User: Which surface of this bacterial four helix bundle protein does the nanobody cover?

Target: MAGFKSFEDLQCWKKARKLRVFVSKQLIAKFPDNEKYNLTSQIRNSSRSVGNNIAEGFGRFHYQENIQFCRIGRGSLFETLDHGITASDEGYINDDILIELRIHHDKTLLVLNGYIKYLNEQKNT

Starting nanobody: QLQLVESGGGLVQAGGSMRLSCAASRNIRFYEMGWHRQAPGKQRELVAKILFGVPEYADSVKGRFTISRDNTKNTVYLQMNSLKVEDTAVYYCAALFFIVDQSYWGQGTQVTVSS

A model of the two together, with the target as the first chain:
Amino acid sequence: MAGFKSFEDLQCWKKARKLRVFVSKQLIAKFPDNEKYNLTSQIRNSSRSVGNNIAEGFGRFHYQENIQFCRIGRGSLFETLDHGITASDEGYINDDILIELRIHHDKTLLVLNGYIKYLNEQKNT
Amino acid sequence: QLQLVESGGGLVQAGGSMRLSCAASRNIRFYEMGWHRQAPGKQRELVAKILFGVPEYADSVKGRFTISRDNTKNTVYLQMNSLKVEDTAVYYCAALFFIVDQSYWGQGTQVTVSS
Repeated sequence: MAGFKSFEDLQCWKKARKLRVFVSKQLIAKFPDNEKYNLTSQIRNSSRSVGNNIAEGFGRFHYQENIQFCRIGRGSLFETLDHGITASDEGYINDDILIELRIHHDKTLLVLNGYIKYLNEQKNT
Repeated sequence: QLQLVESGGGLVQAGGSMRLSCAASRNIRFYEMGWHRQAPGKQRELVAKILFGVPEYADSVKGRFTISRDNTKNTVYLQMNSLKVEDTAVYYCAALFFIVDQSYWGQGTQVTVSS
């Protein structure tokens, strides 16, 4: 990919990184200890999966493989939001924290969808 | 190299309206397009930006300014209404290749709002 030296240059990966840091540093700190192996583990894993799949797709030879991994990452992005909504339903986080998670979700989704669209166009040329 | 050329600036009375245009030398489909401004003695600040039809605005211009783009003409617009003297600045068009951090800037166009 001309002009790209690493997946670290990708805007969608940078947004996914900000999301997983937010989850790790701010969000799960609010969860009770009895969720350590349940909701806490689930959202930690799903939030990390977003960036992991973007990076793995970047390392693939075929554009279609890259797109497939990006779509898996997009699924993990929605899973992360669902876990955050669950945390709100349980009363672990307030509305302000959930709004912040939604902002991370929306910004990441916009750029990830744009990247998938870009890859589809490159595949066809 | 993406080249950006602003036009439409000039002198306008407070309360008036003005439309800035930014013509790009090639396809801007995969770019976040934006307008920044720099008043004398001030740092350059974001005014508005748009990615895939989703705009964002500085608080100081919300409700008065509208950014739009026409990808078929490779052109970005800033409609400025209810202009204030404090809107006086050089306005710069910017493009960020949204896949990676690579940005391009125009030469700027002067907007002067007189009371």

Model: It covers a largely helical patch, combining target L110, V111, G114, Y115, K117, Y118 and E121 with F4, D9, L10, Q11 and K14 near the target's N-terminus. All structures and effects on binding here are computed, not measured. Numbering is sequential along each chain, with no antibody scheme. Every trial mutates the incumbent, the best nanobody so far.

User: What does F30Q/D101Q do? In CDR1, F30 rests on target K117, Y118 and E121. In CDR3, D101 hydrogen-bonds to target Q11 and forms a salt bridge with K14.

Model: The pair is predicted to weaken binding, so the start remains the incumbent. The variant cannot be placed reliably. Losing an aromatic contact, a charge pair or both may be responsible.

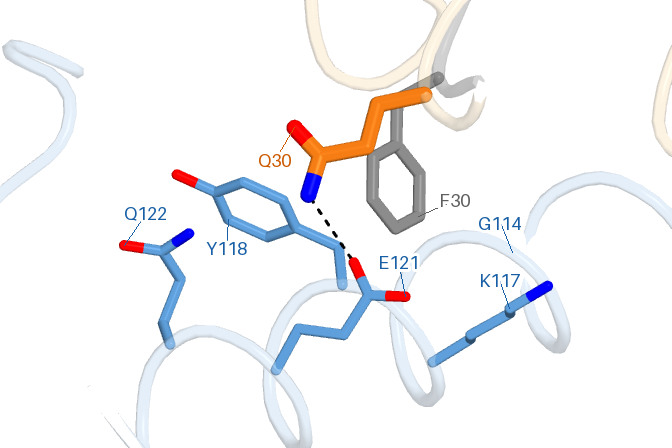
F30Q near target K117, Y118 and E121, with the old side chain gray, the new one orange and target residues blue. Dashes in these pictures mark polar contacts in a single prediction; only those that persist from model to model count as bonds in the text.

User: And F52W/F97I? F52 in CDR2 lies against target L110 and G114, and F97 in CDR3 against target F4 and Y118.

Model: The modelled interaction gets weaker, and the new contacts are uncertain. Tryptophan might be too bulky against the helix, or isoleucine a poor substitute for a flat ring.

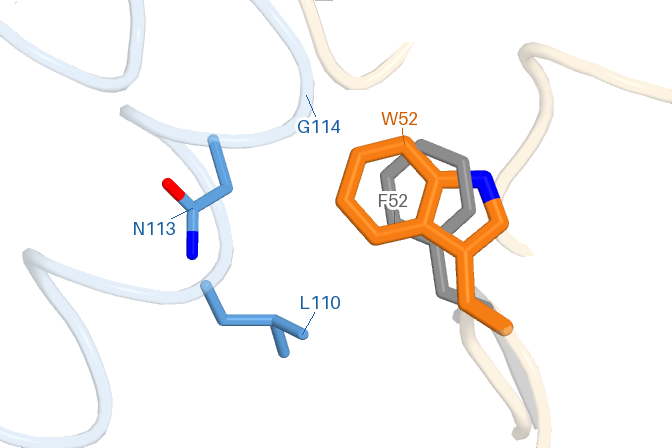
F52W beside target L110, N113 and G114.

User: What about F98R/I99Y in CDR3? F98 touches target V111 and G114. I99 touches target F4, Y115 and Y118, and its backbone hydrogen-bonds to that of target Q11.

Model: This is predicted to diminish binding. No dependable arrangement emerges, but a charge on a nonpolar patch and a large ring replacing isoleucine are both plausible costs.

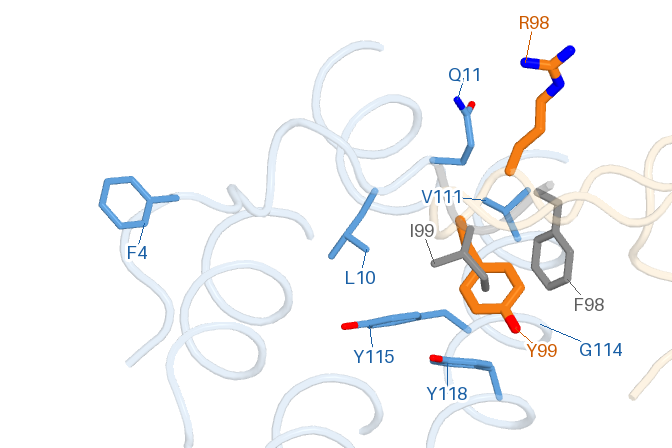
F98R/I99Y among target F4, L10, Q11, V111, G114, Y115 and Y118.

User: How does V100Y/D101G fare? V100 in CDR3 contacts target F4, D9 and L10, while D101 has its polar links to target Q11 and K14.

Model: The modelled interaction gets stronger, and this becomes the incumbent. Y100 lies on target K5, D9 and L10. G101 only grazes target Q11, the salt bridge is gone, and binder F97 and I99 lose contact with target F4. The broader tyrosine may cover this edge better, or glycine may let the loop settle; the trial cannot separate them.

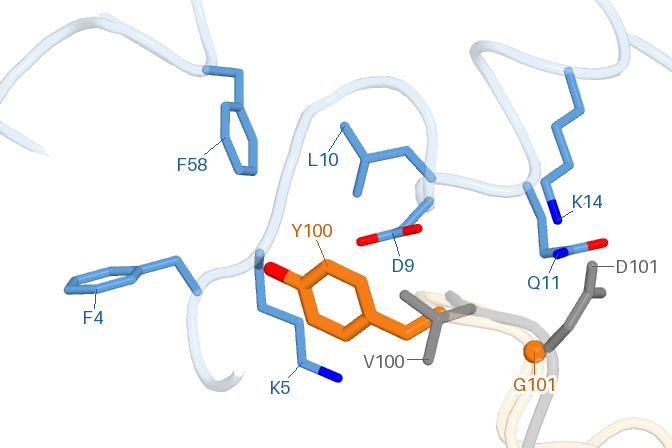
V100Y/D101G with target F4, K5, D9, L10, Q11 and K14.

User: What happens with L51I/I99T? L51 in CDR2 meets target L110, and the I99 side chain now sits against target Y115 and Y118.

Model: It is predicted to weaken binding greatly, leaving the geometry unresolved. Threonine may be too small and polar for the two tyrosines, though altered branching at binder position 51 could contribute.

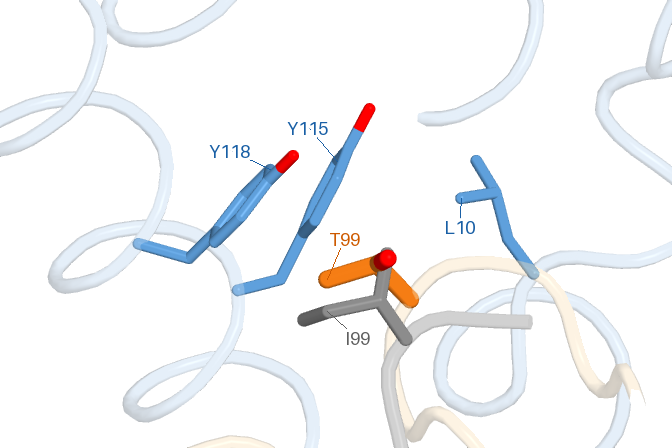
I99T beside target L10, Y115 and Y118.

User: And G101N, where the glycine only brushes target Q11?

Model: The modelled interaction weakens, so glycine stays. N101 gains a hydrogen bond to target Q11, so the contacts alone do not explain the loss. Perhaps glycine's backbone freedom is worth more than an exposed bond that competes with water.

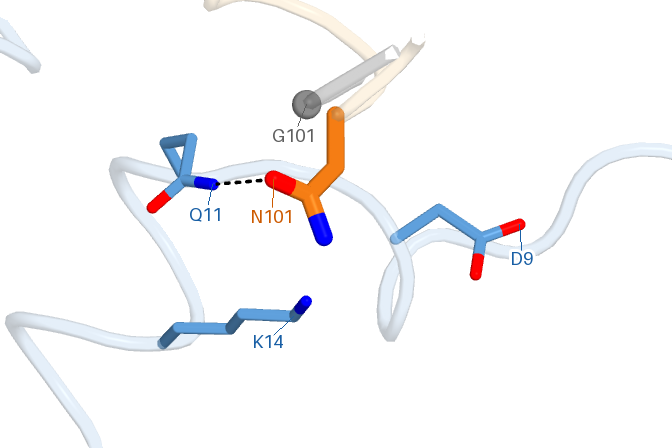
G101N near target D9, Q11 and K14.

User: What comes of F30G/V54Y? F30 covers target K117, Y118 and E121, and in the incumbent V54 of CDR2 touches target L110.

Model: Together they are predicted to diminish binding sharply, with no trustworthy placement. Glycine removes the whole ring, a likely cost, but the new tyrosine could also crowd target L110.

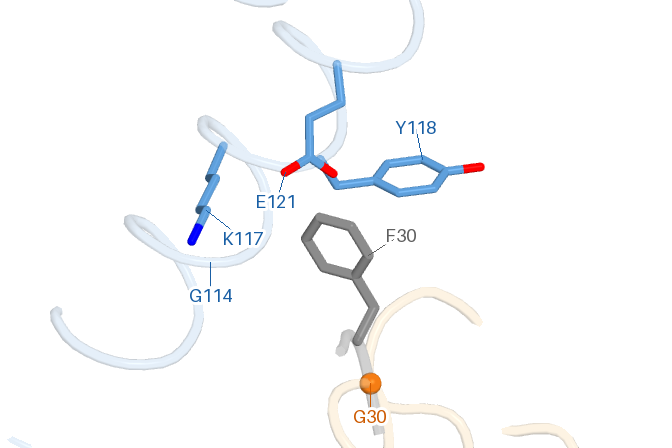
F30G beside target G114, K117, Y118 and E121.

User: What about I99H alone, replacing the isoleucine against target Y115 and Y118?

Model: The modelled interaction gets much weaker. Where histidine would sit is unclear, but this single mutation shows that the position matters. A preference for a branched, nonpolar side chain would also fit the trials containing I99Y and I99T.

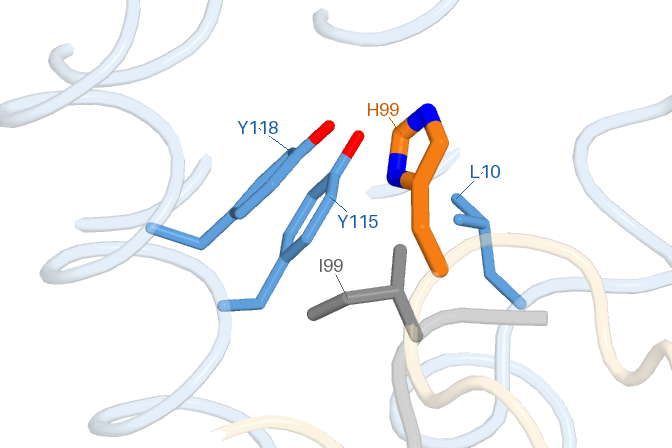
I99H with target L10, Y115 and Y118.

User: And F98P/Y100T? F98 lies on target V111 and G114, and Y100 on target K5, D9 and L10.

Model: These are predicted to weaken binding severely, and the contacts cannot be assigned. Proline may distort the backbone next to binder I99, while threonine offers less surface than tyrosine.

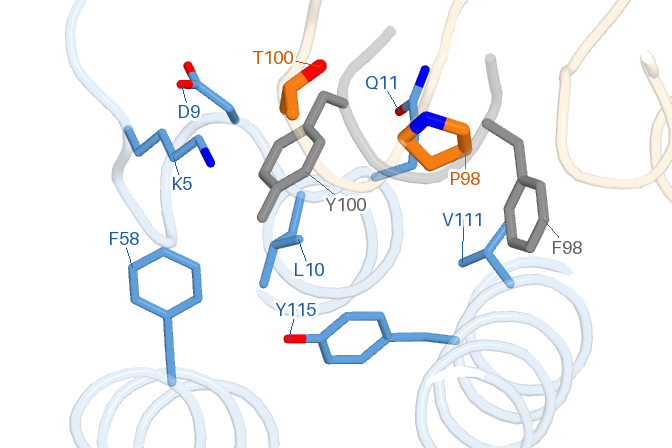
F98P/Y100T among target K5, D9, L10, Q11, V111 and Y115.

User: What does R29E/F98M do? R29 in CDR1 forms a salt bridge with target E121 but lies near the positive K117. F98 touches target V111 and G114.

Model: It is predicted to boost binding greatly and becomes the incumbent. E29 pairs with target K117 and lies near the negative E121, while M98 keeps the ring's partners. With attraction and repulsion simply exchanged, the contacts do not explain so large a gain. The new charge pair may have better geometry, or flexible methionine may fit the helix more closely; neither mutation is isolated.

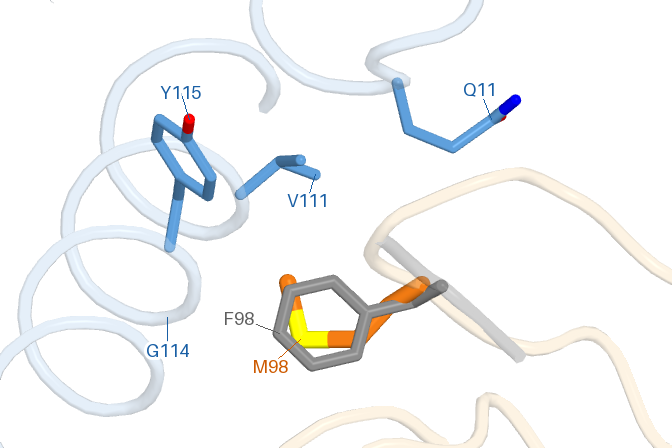
F98M beside target Q11, V111, G114 and Y115.

User: How about Y100Q, replacing the ring on target K5, D9 and L10?

Model: The modelled interaction gets weaker. Q100 only skims target K5, D9 and Q11, and binder M98 gains target Q11 but loses G114. Glutamine probably cannot reproduce the ring's broad contact.

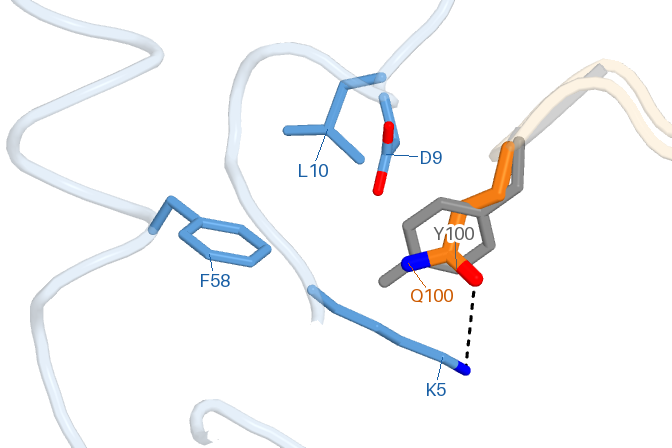
Y100Q near target K5, D9, L10 and F58.

User: And L96E? This CDR3 leucine hardly reaches target Q11.

Model: The mutation is predicted to strengthen binding and joins the incumbent. E96 makes just as little contact with target Q11, so there is no direct explanation. Longer-range electrostatics or an effect on loop shape is possible.

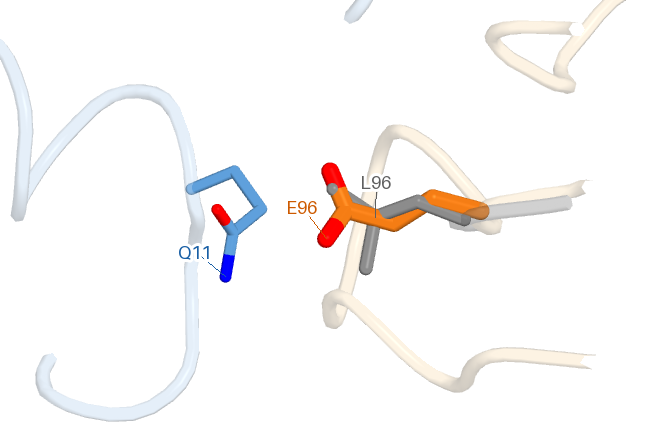
L96E near target Q11.

User: What about F97Y, where the phenylalanine leans on target Y118?

Model: Predicted binding is essentially unchanged, and the incumbent keeps F97. Y97 has only glancing contact with target Q11 and Y118, which suggests that close packing here is not critical.

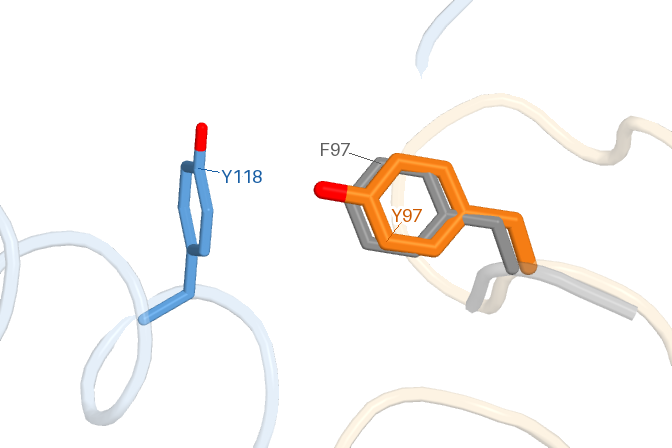
F97Y beside target Y118.

User: What happens with F30R, at the ring covering target K117, Y118 and E121?

Model: The modelled interaction gets far weaker. R30 still touches target Y118 and forms a salt bridge with E121. Binder E56 also pairs with target K107, binder E96 hydrogen-bonds to target Q11, and binder E29 no longer sits close to target E121. These apparent gains do not account for the result. The ring's nonpolar packing probably matters more, consistent with the trials containing F30Q and F30G.

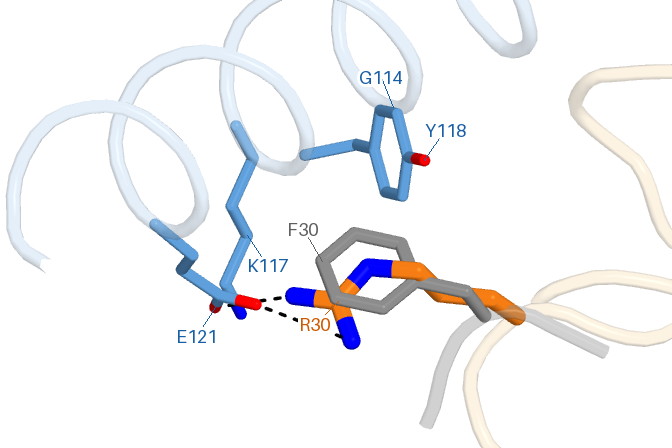
F30R with target G114, K117, Y118 and E121.

User: And Y100T on its own, at the contact with target K5, D9 and L10?

Model: It is predicted to diminish binding. T100 scarcely reaches target D9 and Q11, so it seems too short to span this patch.

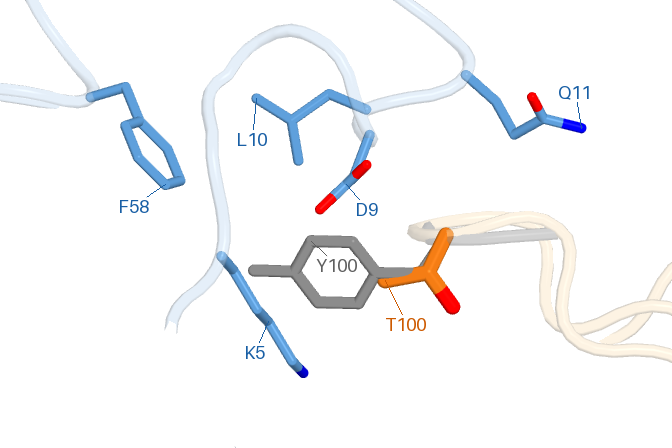
Y100T near target K5, D9, L10, Q11 and F58.

User: How does Y100M fare at that same contact?

Model: Here too the modelled interaction weakens. M100 lies against target D9 and L10 but misses K5, suggesting that a flexible nonpolar chain replaces only part of what tyrosine supplies.

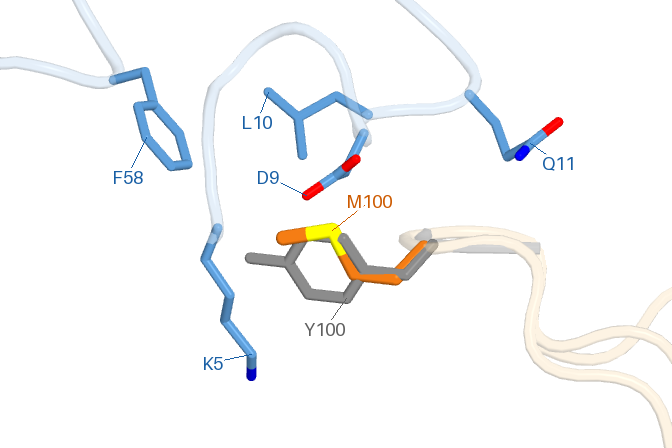
Y100M beside target K5, D9, L10, Q11 and F58.

User: What about F97V/M98T? F97 touches target Y118, and M98 touches target V111 and G114.

Model: This pair is predicted to weaken binding greatly, and its position on the target is uncertain. Both replacements are shorter and branch next to the backbone, which could reduce packing or reshape CDR3.

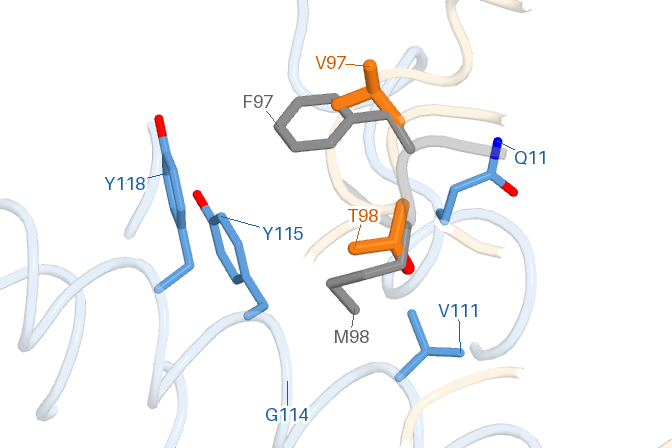
F97V/M98T among target Q11, V111, G114, Y115 and Y118.

User: And L51F/Y100F? L51 meets target L110, while Y100 covers target K5, D9 and L10.

Model: The modelled interaction gets weaker. Both new rings keep those partners, but binder F52 shifts from target L110 to K117, and binder M98 loses target V111 and G114. The bulkier F51 may displace its neighbours, although the missing tyrosine hydroxyl could also matter.

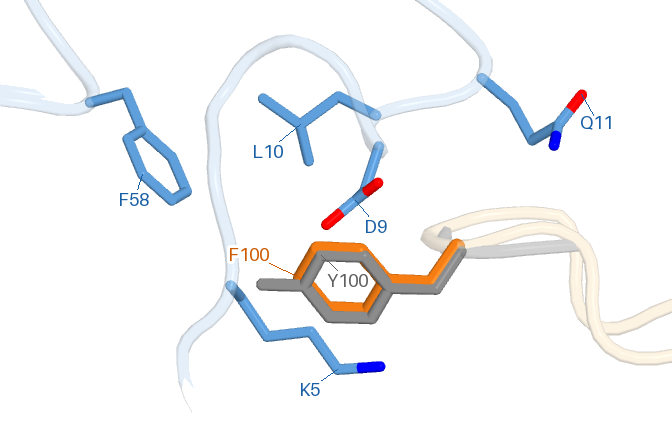
Y100F with target K5, D9, L10, Q11 and F58.

User: What does I99H do in the present incumbent? I99 still contacts target Y115 and Y118, with its backbone bonded to target Q11.

Model: Again it is predicted to diminish binding sharply, with no reliable structure for the complex. The mutations adopted since do not seem to make a polar ring acceptable here.

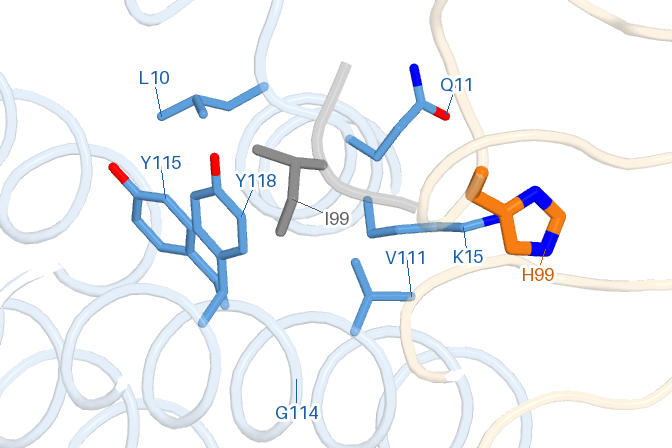
I99H laid onto the incumbent's pose, near target L10, Q11, V111, Y115 and Y118.

User: Which design comes out best overall?

Model: The nanobody carrying R29E/L96E/F98M/V100Y/D101G. Its modelled interaction is far stronger than that of the start, and its interface is predicted with confidence.

Final nanobody: QLQLVESGGGLVQAGGSMRLSCAASRNIEFYEMGWHRQAPGKQRELVAKILFGVPEYADSVKGRFTISRDNTKNTVYLQMNSLKVEDTAVYYCAAEFMIYGQSYWGQGTQVTVSS

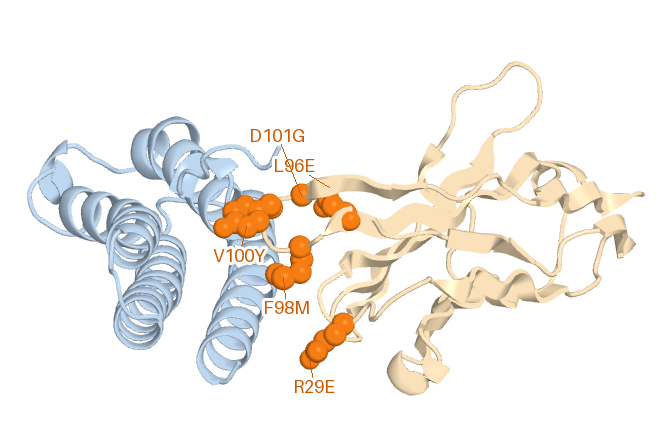
The whole final complex, with the target pale blue, the binder pale orange and the side chains that differ from the start as orange spheres.

User: So what does this target want from a binder?

Model: The predictions favor nonpolar cover along the target helix from L110 to E121. Single mutations give the clearest support to three binder residues: phenylalanine at 30 on target K117, Y118 and E121; isoleucine at 99 on target Y115 and Y118, with its backbone bond to Q11; and, beside that helix, tyrosine at 100 across target K5, D9 and L10. Binder L51, F52 and V54 surround target L110, while binder position 97 accepts phenylalanine or tyrosine.

They also favor glutamate over leucine at binder 96 and glycine over asparagine at 101. Binder E29 by target K117 and binder M98 on target V111 and G114 are supported only as a pair.

In the binder, the predictions argue against histidine at 99, glutamine, threonine or methionine at 100 and, from combined mutations only, arginine, proline or threonine at 98. They also disfavor giving up the ring at 30, even in exchange for a salt bridge.